Scientist: A tryptophan stands out on this target, in a loop it shares with a proline, another tryptophan and a tyrosine. The protein is a JAB1/MPN/MOV34 metalloenzyme domain-containing protein from Gemmatimonadota, and the binder is a nanobody.

The target sequence is: MIIDEEVLSGISRQLEAAYPEEACGGLLGRMVDESDVAVVEAVPLDNEREDERRRRYLIGPDAVLALERRAEKAELQVIGFYHSHPDAHALPSKSDREHAWPWYIYLIVQVQFGSATNTRAWRLTEDQEHFAPVAVDARESM

The starting nanobody is: QVQLVETGGGLVQPGGSLRLSCTASGFTIAEYLLTWYRQAPGKQRELVAVISLSGSQRNYTDSVRGRFTISRDNTKNMVYLQMNSLKPEDTAVYYCNVHGSDSWGQGTQVTVSS

Predicted starting complex, target first:
Amino acid sequence: MIIDEEVLSGISRQLEAAYPEEACGGLLGRMVDESDVAVVEAVPLDNEREDERRRRYLIGPDAVLALERRAEKAELQVIGFYHSHPDAHALPSKSDREHAWPWYIYLIVQVQFGSATNTRAWRLTEDQEHFAPVAVDARESM
Amino acid sequence: QVQLVETGGGLVQPGGSLRLSCTASGFTIAEYLLTWYRQAPGKQRELVAVISLSGSQRNYTDSVRGRFTISRDNTKNMVYLQMNSLKPEDTAVYYCNVHGSDSWGQGTQVTVSS
């Protein structure tokens, strides 16, 4: 996953500002090849809908549809989602695995005592039983 | 009762085409990402194709990219898989599913043989 440092910093600031609550958003970008992506834009999303209570992945269907429309207008794709783990490891939970969609990248940011301290990206394996780590290539923007 | 029923499988020669259909009942597909899987004898079930909620994004496993097309009709509560340029290695039982569900239909058999 290729991401400009400026975009990643914007994600971190949003997630820090929501601490100690979880926050989330969508990742818009392009496919670089069959297994790698470039993030162009991060879109903050409303987390209080608590998709876990409805047995859906982290973000409700209306929010996902709106994100898809935004991506289409910008000639981008929804390539994944991000959320924070306040005072917890940047590892996917059991619920994260059960509600994850294939091919999307899930960026998890540990926010320890209000500061983003660890950022990790994950994608379901093809058998969908596990998350595999995805390298985060943070690049200096121009 | 939540149910997914696959149809459209059959016997076809290499290079041929088939269109699979999946009818959902007991729920609306409009709120879900939809998938096609396949399982060949003695192998694990593998993901073939996925389509986003609006249908604007579609992804495929490498072995079918450019040959298969997933589509959805939310008004008819149906999802489809158009399979072109079929190869013997495409022989499998094909299943549609709402991603994240452990509830599977009976599937539809696709056999590619001369």
């Amino acid at each position: 996953m290729i991401i400009d440092e400026e975009v990643l910093s914007g994600i971190s600031r949003q997630l820090e500002a929501a601490y100690p609550e979880e926050a989330c958003g969508g990742l818009l970008g392009r496919m670089v090849d069959e297994s790698d992506v470039a993030v162009v834009e991060a879109v903050p999303l409303d987390n209080e809908r608590e998709d876990e209570r409805r047995r859906r992945y982290l973000i409700g269907p209306d929010a996902v549809l709106a994100l898809e429309r935004r991506a289409e207008k910008a000639e981008l794709q929804v390539i994944g989602f991000y959320h924070s783990h306040p005072d917890a490891h940047a590892l996917p939970s059991k619920s994260d695995r059960e509600h994850a969609w294939p091919w999307y990248i899930y960026l998890i940011v540990q926010v320890q005592f209000g500061s983003a301290t660890n950022t990790r990206a994950w994608r379901l394996t093809e058998d969908q039983e596990h998350f595999a780590p995805v390298a985060v290539d943070a690049r200096e923007s121009m | 009762q939540v149910q997914l029923v696959e149809t459209g499988g059959g016997l076809v020669q290499p290079g041929g085409s088939l269109r699979l259909s999946c009818t959902a009942s007991g729920f609306t597909i409009a709120e879900y990402l939809l998938t096609w899987y396949r399982q060949a004898p003695g192998k694990q079930r593998e993901l073939v194709a996925v389509i986003s909620l609006s249908g604007s994004q579609r992804n495929y496993t490498d072995s079918v990219r450019g040959r298969f097309t997933i589509s959805r009709d939310n008004t008819k509560n149906m999802v489809y898989l158009q399979m072109n340029s079929l190869k013997p290695e495409d022989t499998a039982v094909y299943y549609c599913n709402v991603h994240g569900s452990d509830s599977w239909g009976q599937g539809t058999q696709v056999t590619v043989s001369s």

Where do they meet?

Colleague: The nanobody covers that loop, the target's Trp101, Pro102, Trp103 and Tyr104, while its CDR2 reaches a helix bearing Pro61, Val64, Leu65 and Glu68. Numbering runs sequentially along each chain, without an antibody scheme. All structures and binding outcomes here are computed predictions, and none comes from an assay. Each variant is compared with the reference, the best design so far.

Scientist: I'm worried that changing the binder's Glu31 to Leu might wreck binding. Should I be?

Colleague: Yes, binding is predicted to worsen. Glu31, in CDR1, rests against the target's Pro61. Leucine might seem a natural partner for proline, but the variant has no reliable docked position, so its contacts can't explain the loss.

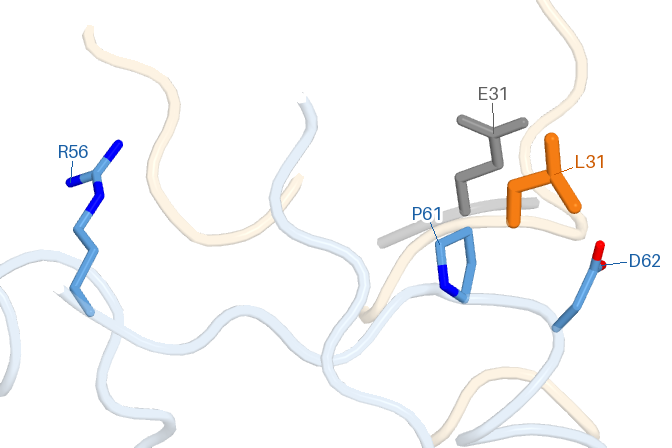
Glu31 to Leu near the target's Arg56, Pro61 and Asp62, with the old side chain gray, the new one orange and target residues blue. Only one of the repeated predictions is pictured each time, with dashes for its possible hydrogen bonds; the text goes by what most predictions agree on, which may be fewer bonds.

Scientist: Sort Ser54 to Arg into one of three bins: stronger binder, weaker binder, or no change.

Colleague: A much weaker binder, by prediction. This CDR2 serine hydrogen-bonds to the target's Glu68 through both backbone and side chain. Arginine offers a complementary charge, yet no convincing complex emerges. The spot probably needs something small.

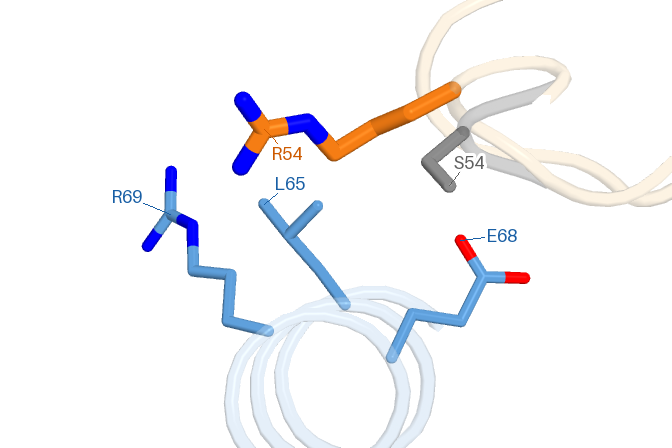
Ser54 to Arg, with the target's Leu65, Glu68 and Arg69.

Scientist: Is Ser52 to Asp a favourable change?

Colleague: No, it is predicted to be highly unfavourable. Ser52, also in CDR2, hydrogen-bonds to the target's Glu68. With aspartate the binder's placement becomes uncertain, plausibly because one carboxylate now faces another and they repel.

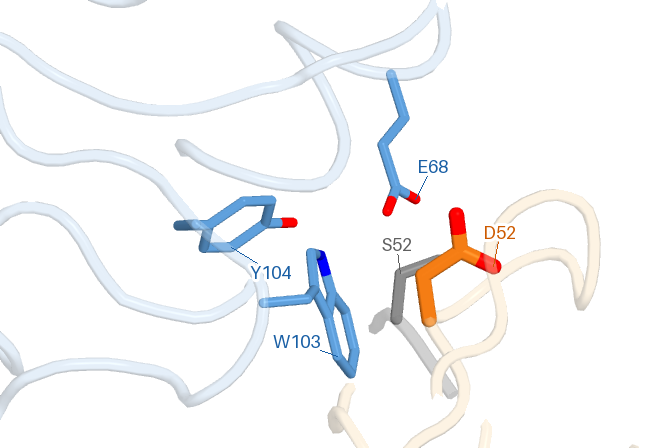
Ser52 to Asp, with the target's Glu68, Trp103 and Tyr104.

Scientist: Should I worry about Leu33 to Phe?

Colleague: Yes, expected binding drops. Leu33, in CDR1, nestles against the target's Trp101, Pro102 and Tyr104. Phenylalanine leaves the docking in doubt. It is hydrophobic too, but its rigid ring may be too large for the space.

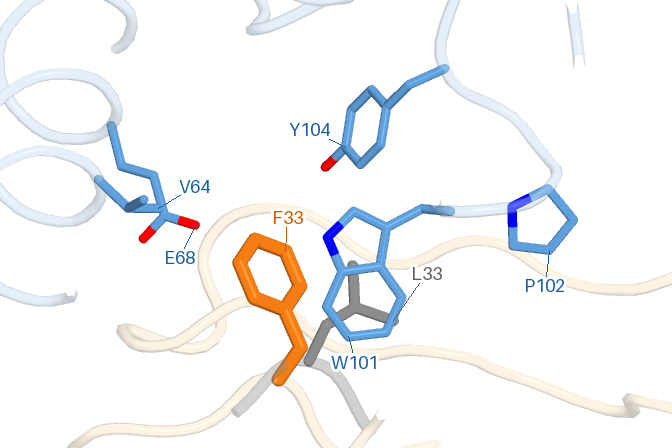
Leu33 to Phe, with target residues including Trp101, Pro102 and Tyr104.

Scientist: Which bin does Leu33 to Ser go in?

Colleague: Weaker predicted binder, by a wide margin. Again there is no trustworthy arrangement to inspect. A small polar serine presumably can't cover the target rings as leucine does, which suggests that both size and hydrophobicity matter here.

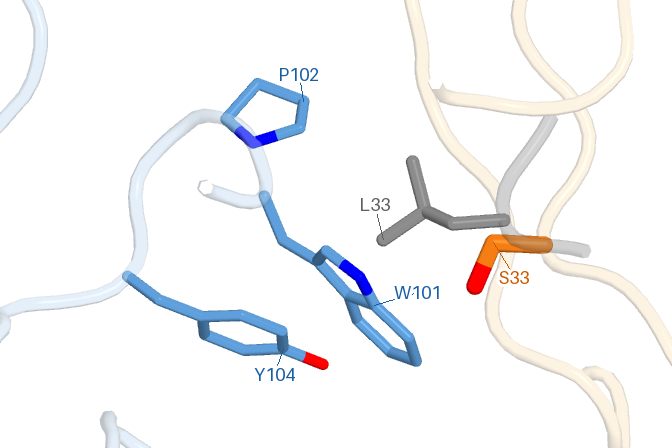
Leu33 to Ser, with the target's Trp101, Pro102 and Tyr104.

Scientist: Could you say whether Gly100 to Ser is favourable?

Colleague: Yes, it is predicted to be favourable, and it becomes the reference. In CDR3, the glycine only grazes the target's Glu98, and the serine only grazes Gln128. The gains lie elsewhere: the binder's Tyr37 hydrogen-bonds to the backbone of target Glu126, its Leu47 backbone bonds to Glu126 too, and its Asn97 bonds to Gln128, though Leu47 loses its packing against Trp103. Serine is less flexible than glycine and may help by steadying the loop.

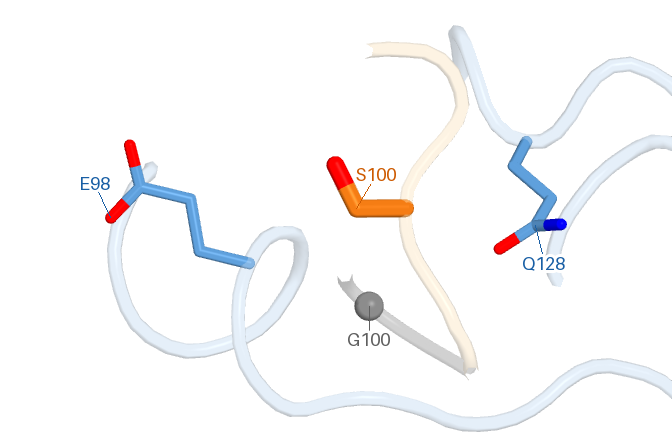
Gly100 to Ser, with the target's Glu98 and Gln128.

Scientist: Might Arg58 to Lys damage binding?

Colleague: No, the prediction leaves binding about where it is, so the reference stays. Neither side chain at this CDR2 position keeps steady contact with the target, and the positive charge is preserved. The binder's His99 loses a hydrogen bond to the backbone of target Glu98, at no apparent cost.

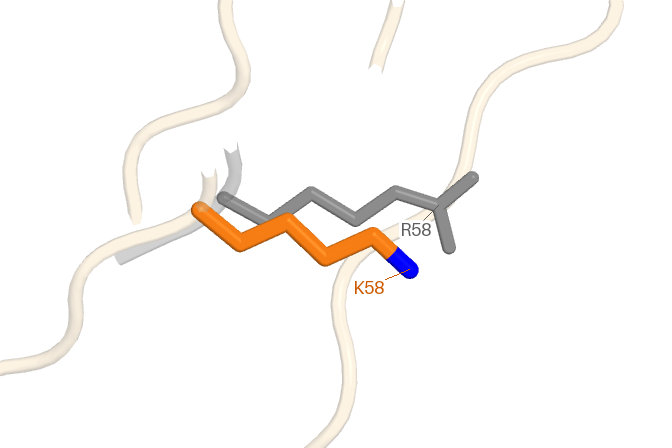
Arg58 to Lys, with no target residue near enough to draw.

Scientist: Stronger, weaker or no change for Ser52 to His?

Colleague: A stronger binder in the prediction, and the new reference. Serine's bond to the target's Glu68 gives way to histidine packing against Trp103 and Tyr104 and hydrogen-bonding to Tyr104. A polar ring seems to suit these aromatics, without aspartate's negative charge. The binder's Ser54 also gains packing against Glu68, and its Asn59 a bond to Gln77. Hydrogen bonds are lost from binder Tyr37 to target Glu126, Ser56 to Glu68, and His99 to Glu98.

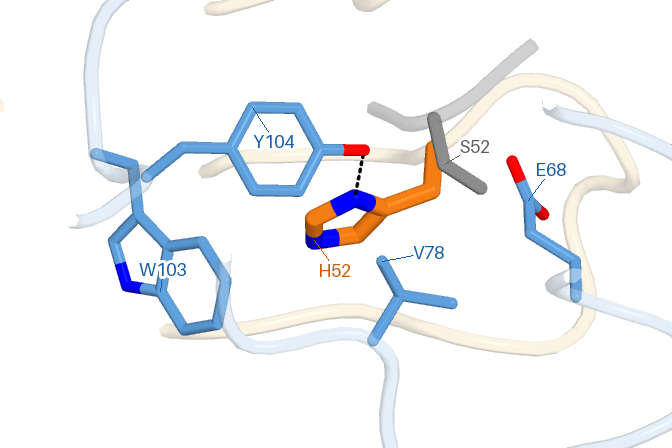
Ser52 to His, with the target's Glu68, Val78, Trp103 and Tyr104.

Scientist: Is Asn59 to Tyr favourable for binding?

Colleague: No, the computed effect is strongly unfavourable. Asn59, in CDR2, lies against the target's Trp103 and hydrogen-bonds to Gln77. Tyrosine keeps the packing but loses the bond, and the binder's Ser54 stops packing against Glu68. The larger ring may be displacing CDR2.

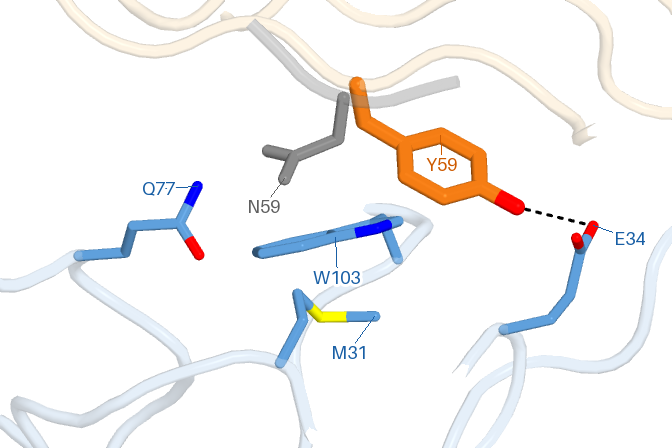
Asn59 to Tyr, with the target's Met31, Glu34, Gln77 and Trp103.

Scientist: I'm uneasy about Asn97 to Ser. Should I be?

Colleague: No, it seems to leave predicted binding alone, and it isn't carried forward. In the current reference this CDR3 asparagine only brushes the target's Gln128, whereas serine hydrogen-bonds to it. An added hydrogen bond need not pay, perhaps because water serves those groups equally well.

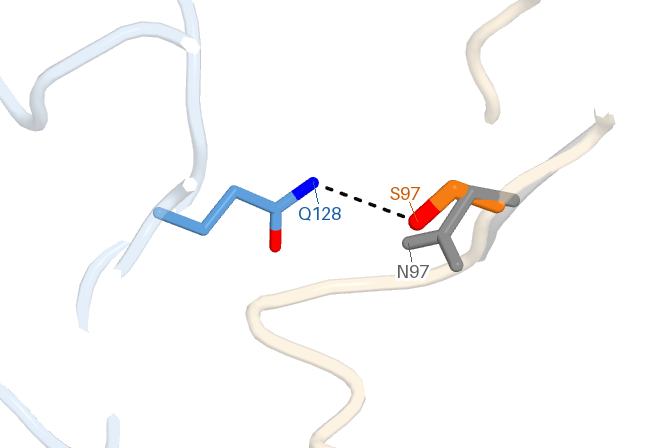
Asn97 to Ser, with the target's Gln128.

Scientist: Where would you sort Asn59 to Asp?

Colleague: Among the far weaker binders, as modelled. Aspartate still lies against the target's Trp103 and even hydrogen-bonds to it, but the bond to Gln77 disappears. Tyrosine loses that bond as well, so asparagine's neutral amide, which can donate hydrogen bonds as well as accept them, probably matters.

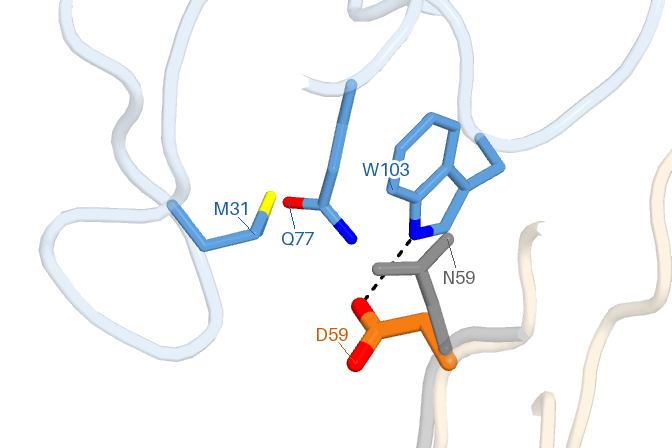
Asn59 to Asp, with the target's Met31, Gln77 and Trp103.

Scientist: Would Ser54 to Thr count as favourable?

Colleague: No, the prediction is unfavourable. Threonine keeps serine's hydrogen bonds and packing with the target's Glu68, so the contacts don't explain it. Given the arginine result, I suspect that even an extra methyl group is awkward here.

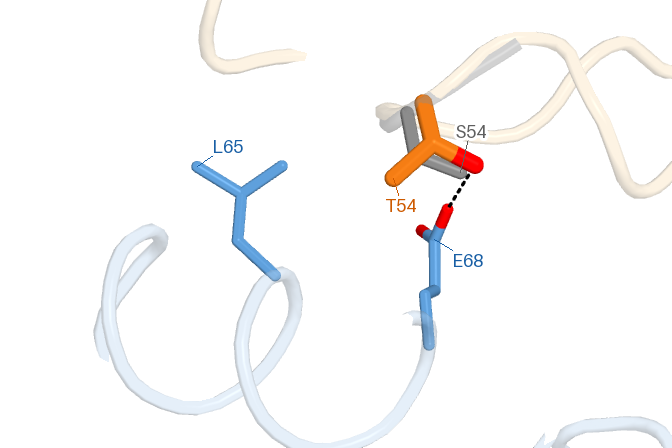
Ser54 to Thr, with the target's Leu65 and Glu68.

Scientist: Could Gly55 to Arg wreck binding?

Colleague: Yes, binding is expected to worsen sharply. Gly55 just skims the target's Glu68, and arginine finds no lasting partner, so contacts say little. Glycine allows backbone angles that other residues resist, and this CDR2 turn may depend on them.

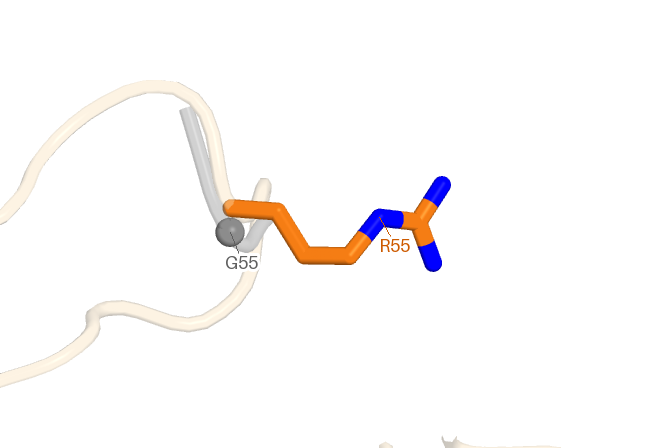
Gly55 to Arg, with no target residue close enough to show.

Scientist: Pick a bin for the binder's His99 to Gly.

Colleague: Stronger predicted binder, so it takes over as the reference. The CDR3 histidine hydrogen-bonds to the backbone of the target's Ala100 and leans on Trp101. Glycine makes only glancing contact with Trp101, Pro102 and Gln128, but the neighbouring binder Ser100 now packs against Trp101. Removing the side chain may let CDR3 settle more comfortably against the target loop.

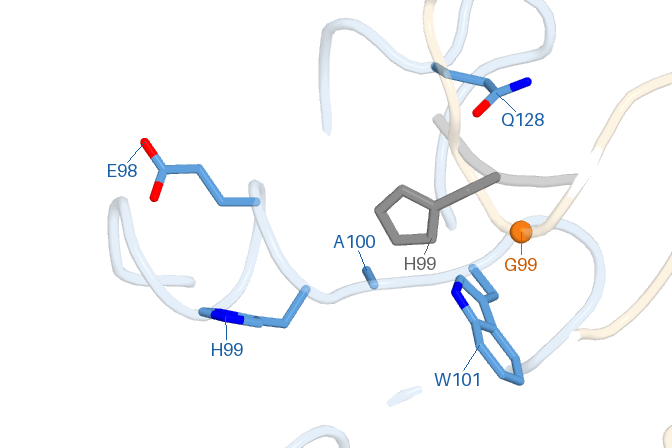
The binder's His99 to Gly, with target residues including Ala100, Trp101 and Gln128.

Scientist: Is Val50 to Leu a favourable replacement?

Colleague: No, it is very unfavourable in the prediction. Val50, in CDR2, sits against the target's Trp103, while the longer leucine hardly reaches it. The binder's Asn59 also loses its hydrogen bond to Gln77, and its Ser100 loses one to the backbone of target Ala100. Leucine's shape probably disturbs the fit around that tryptophan.

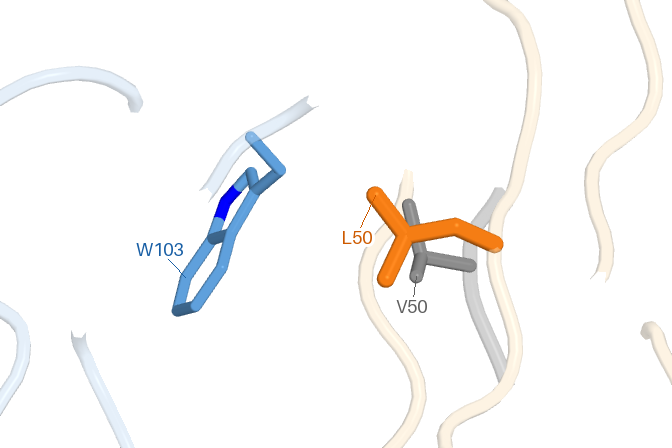
Val50 to Leu, with the target's Trp103.

Scientist: Is Tyr32 to Arg cause for concern?

Colleague: No, computed binding hardly moves, and the reference is kept. Tyr32, in CDR1, packs against the target's Trp101, whereas arginine holds no steady contact. The binder's Ser100 loses its bond to the Ala100 backbone and its Trp101 packing, while its Asn97 gains a bond to Gln128. Either these changes offset each other or they matter little.

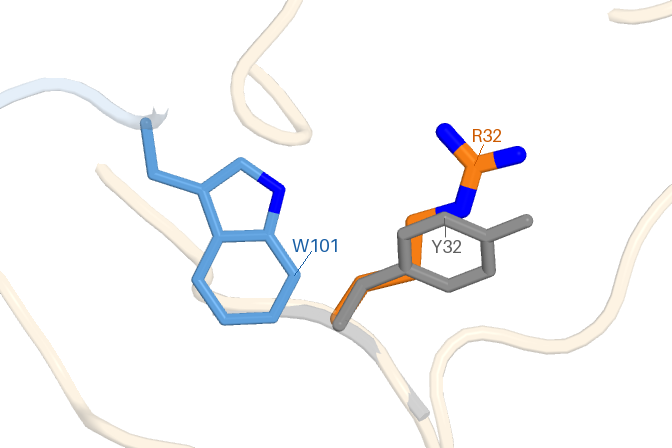
Tyr32 to Arg, with the target's Trp101.

Scientist: And Leu33 to Ile: stronger, weaker or no change?

Colleague: Essentially no change is predicted, so leucine stays. Isoleucine covers the same target residues, Trp101, Pro102 and Tyr104. Set beside phenylalanine and serine, this suggests a space suited to a medium aliphatic side chain, with some freedom in its branching.

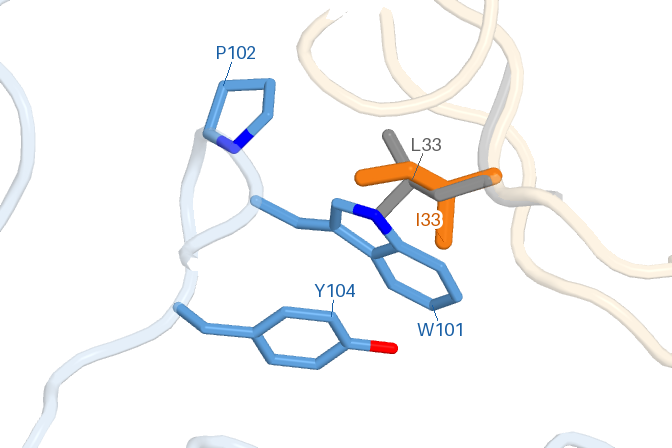
Leu33 to Ile, with the target's Trp101, Pro102 and Tyr104.

Scientist: Which design comes out best overall?

Colleague: The one carrying Gly100 to Ser, Ser52 to His and His99 to Gly. It is predicted to bind far better than the start, with a confidently modelled interface.

Its sequence is: QVQLVETGGGLVQPGGSLRLSCTASGFTIAEYLLTWYRQAPGKQRELVAVIHLSGSQRNYTDSVRGRFTISRDNTKNMVYLQMNSLKPEDTAVYYCNVGSSDSWGQGTQVTVSS

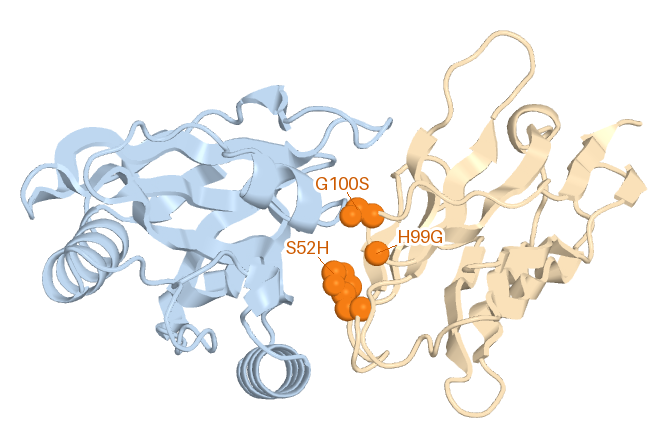
The whole final complex, with the target pale blue, the binder pale orange and side chains that differ from the start as orange spheres.

Scientist: So what does this target want from a binder?

Colleague: The predictions favour a close fit around the target's aromatic loop. That means leucine or isoleucine at binder position 33 against Trp101, Pro102 and Tyr104, valine at 50 against Trp103, and histidine at 52 against Trp103 and Tyr104. The neutral amide of binder Asn59 links Trp103 to Gln77.

At the target's helix, they favour the binder's small Ser54 bonding to Glu68, with Gly55 beside it and Glu31 kept against Pro61. In CDR3 they prefer glycine at 99 and serine at 100. The binder's Leu53 covers Pro61, Val64, Leu65 and Trp101, and its Tyr37, Leu47 and Gln57 add hydrogen bonds, though none of these is varied. Binder positions 32, 58 and 97 tolerate the replacements tried.

The predictions argue against aspartate at binder positions 52 and 59, against a large ring or a small polar residue at 33, and against added bulk at 50, 54, 55 or 59, even where a positive charge looks like a match for the target's Glu68.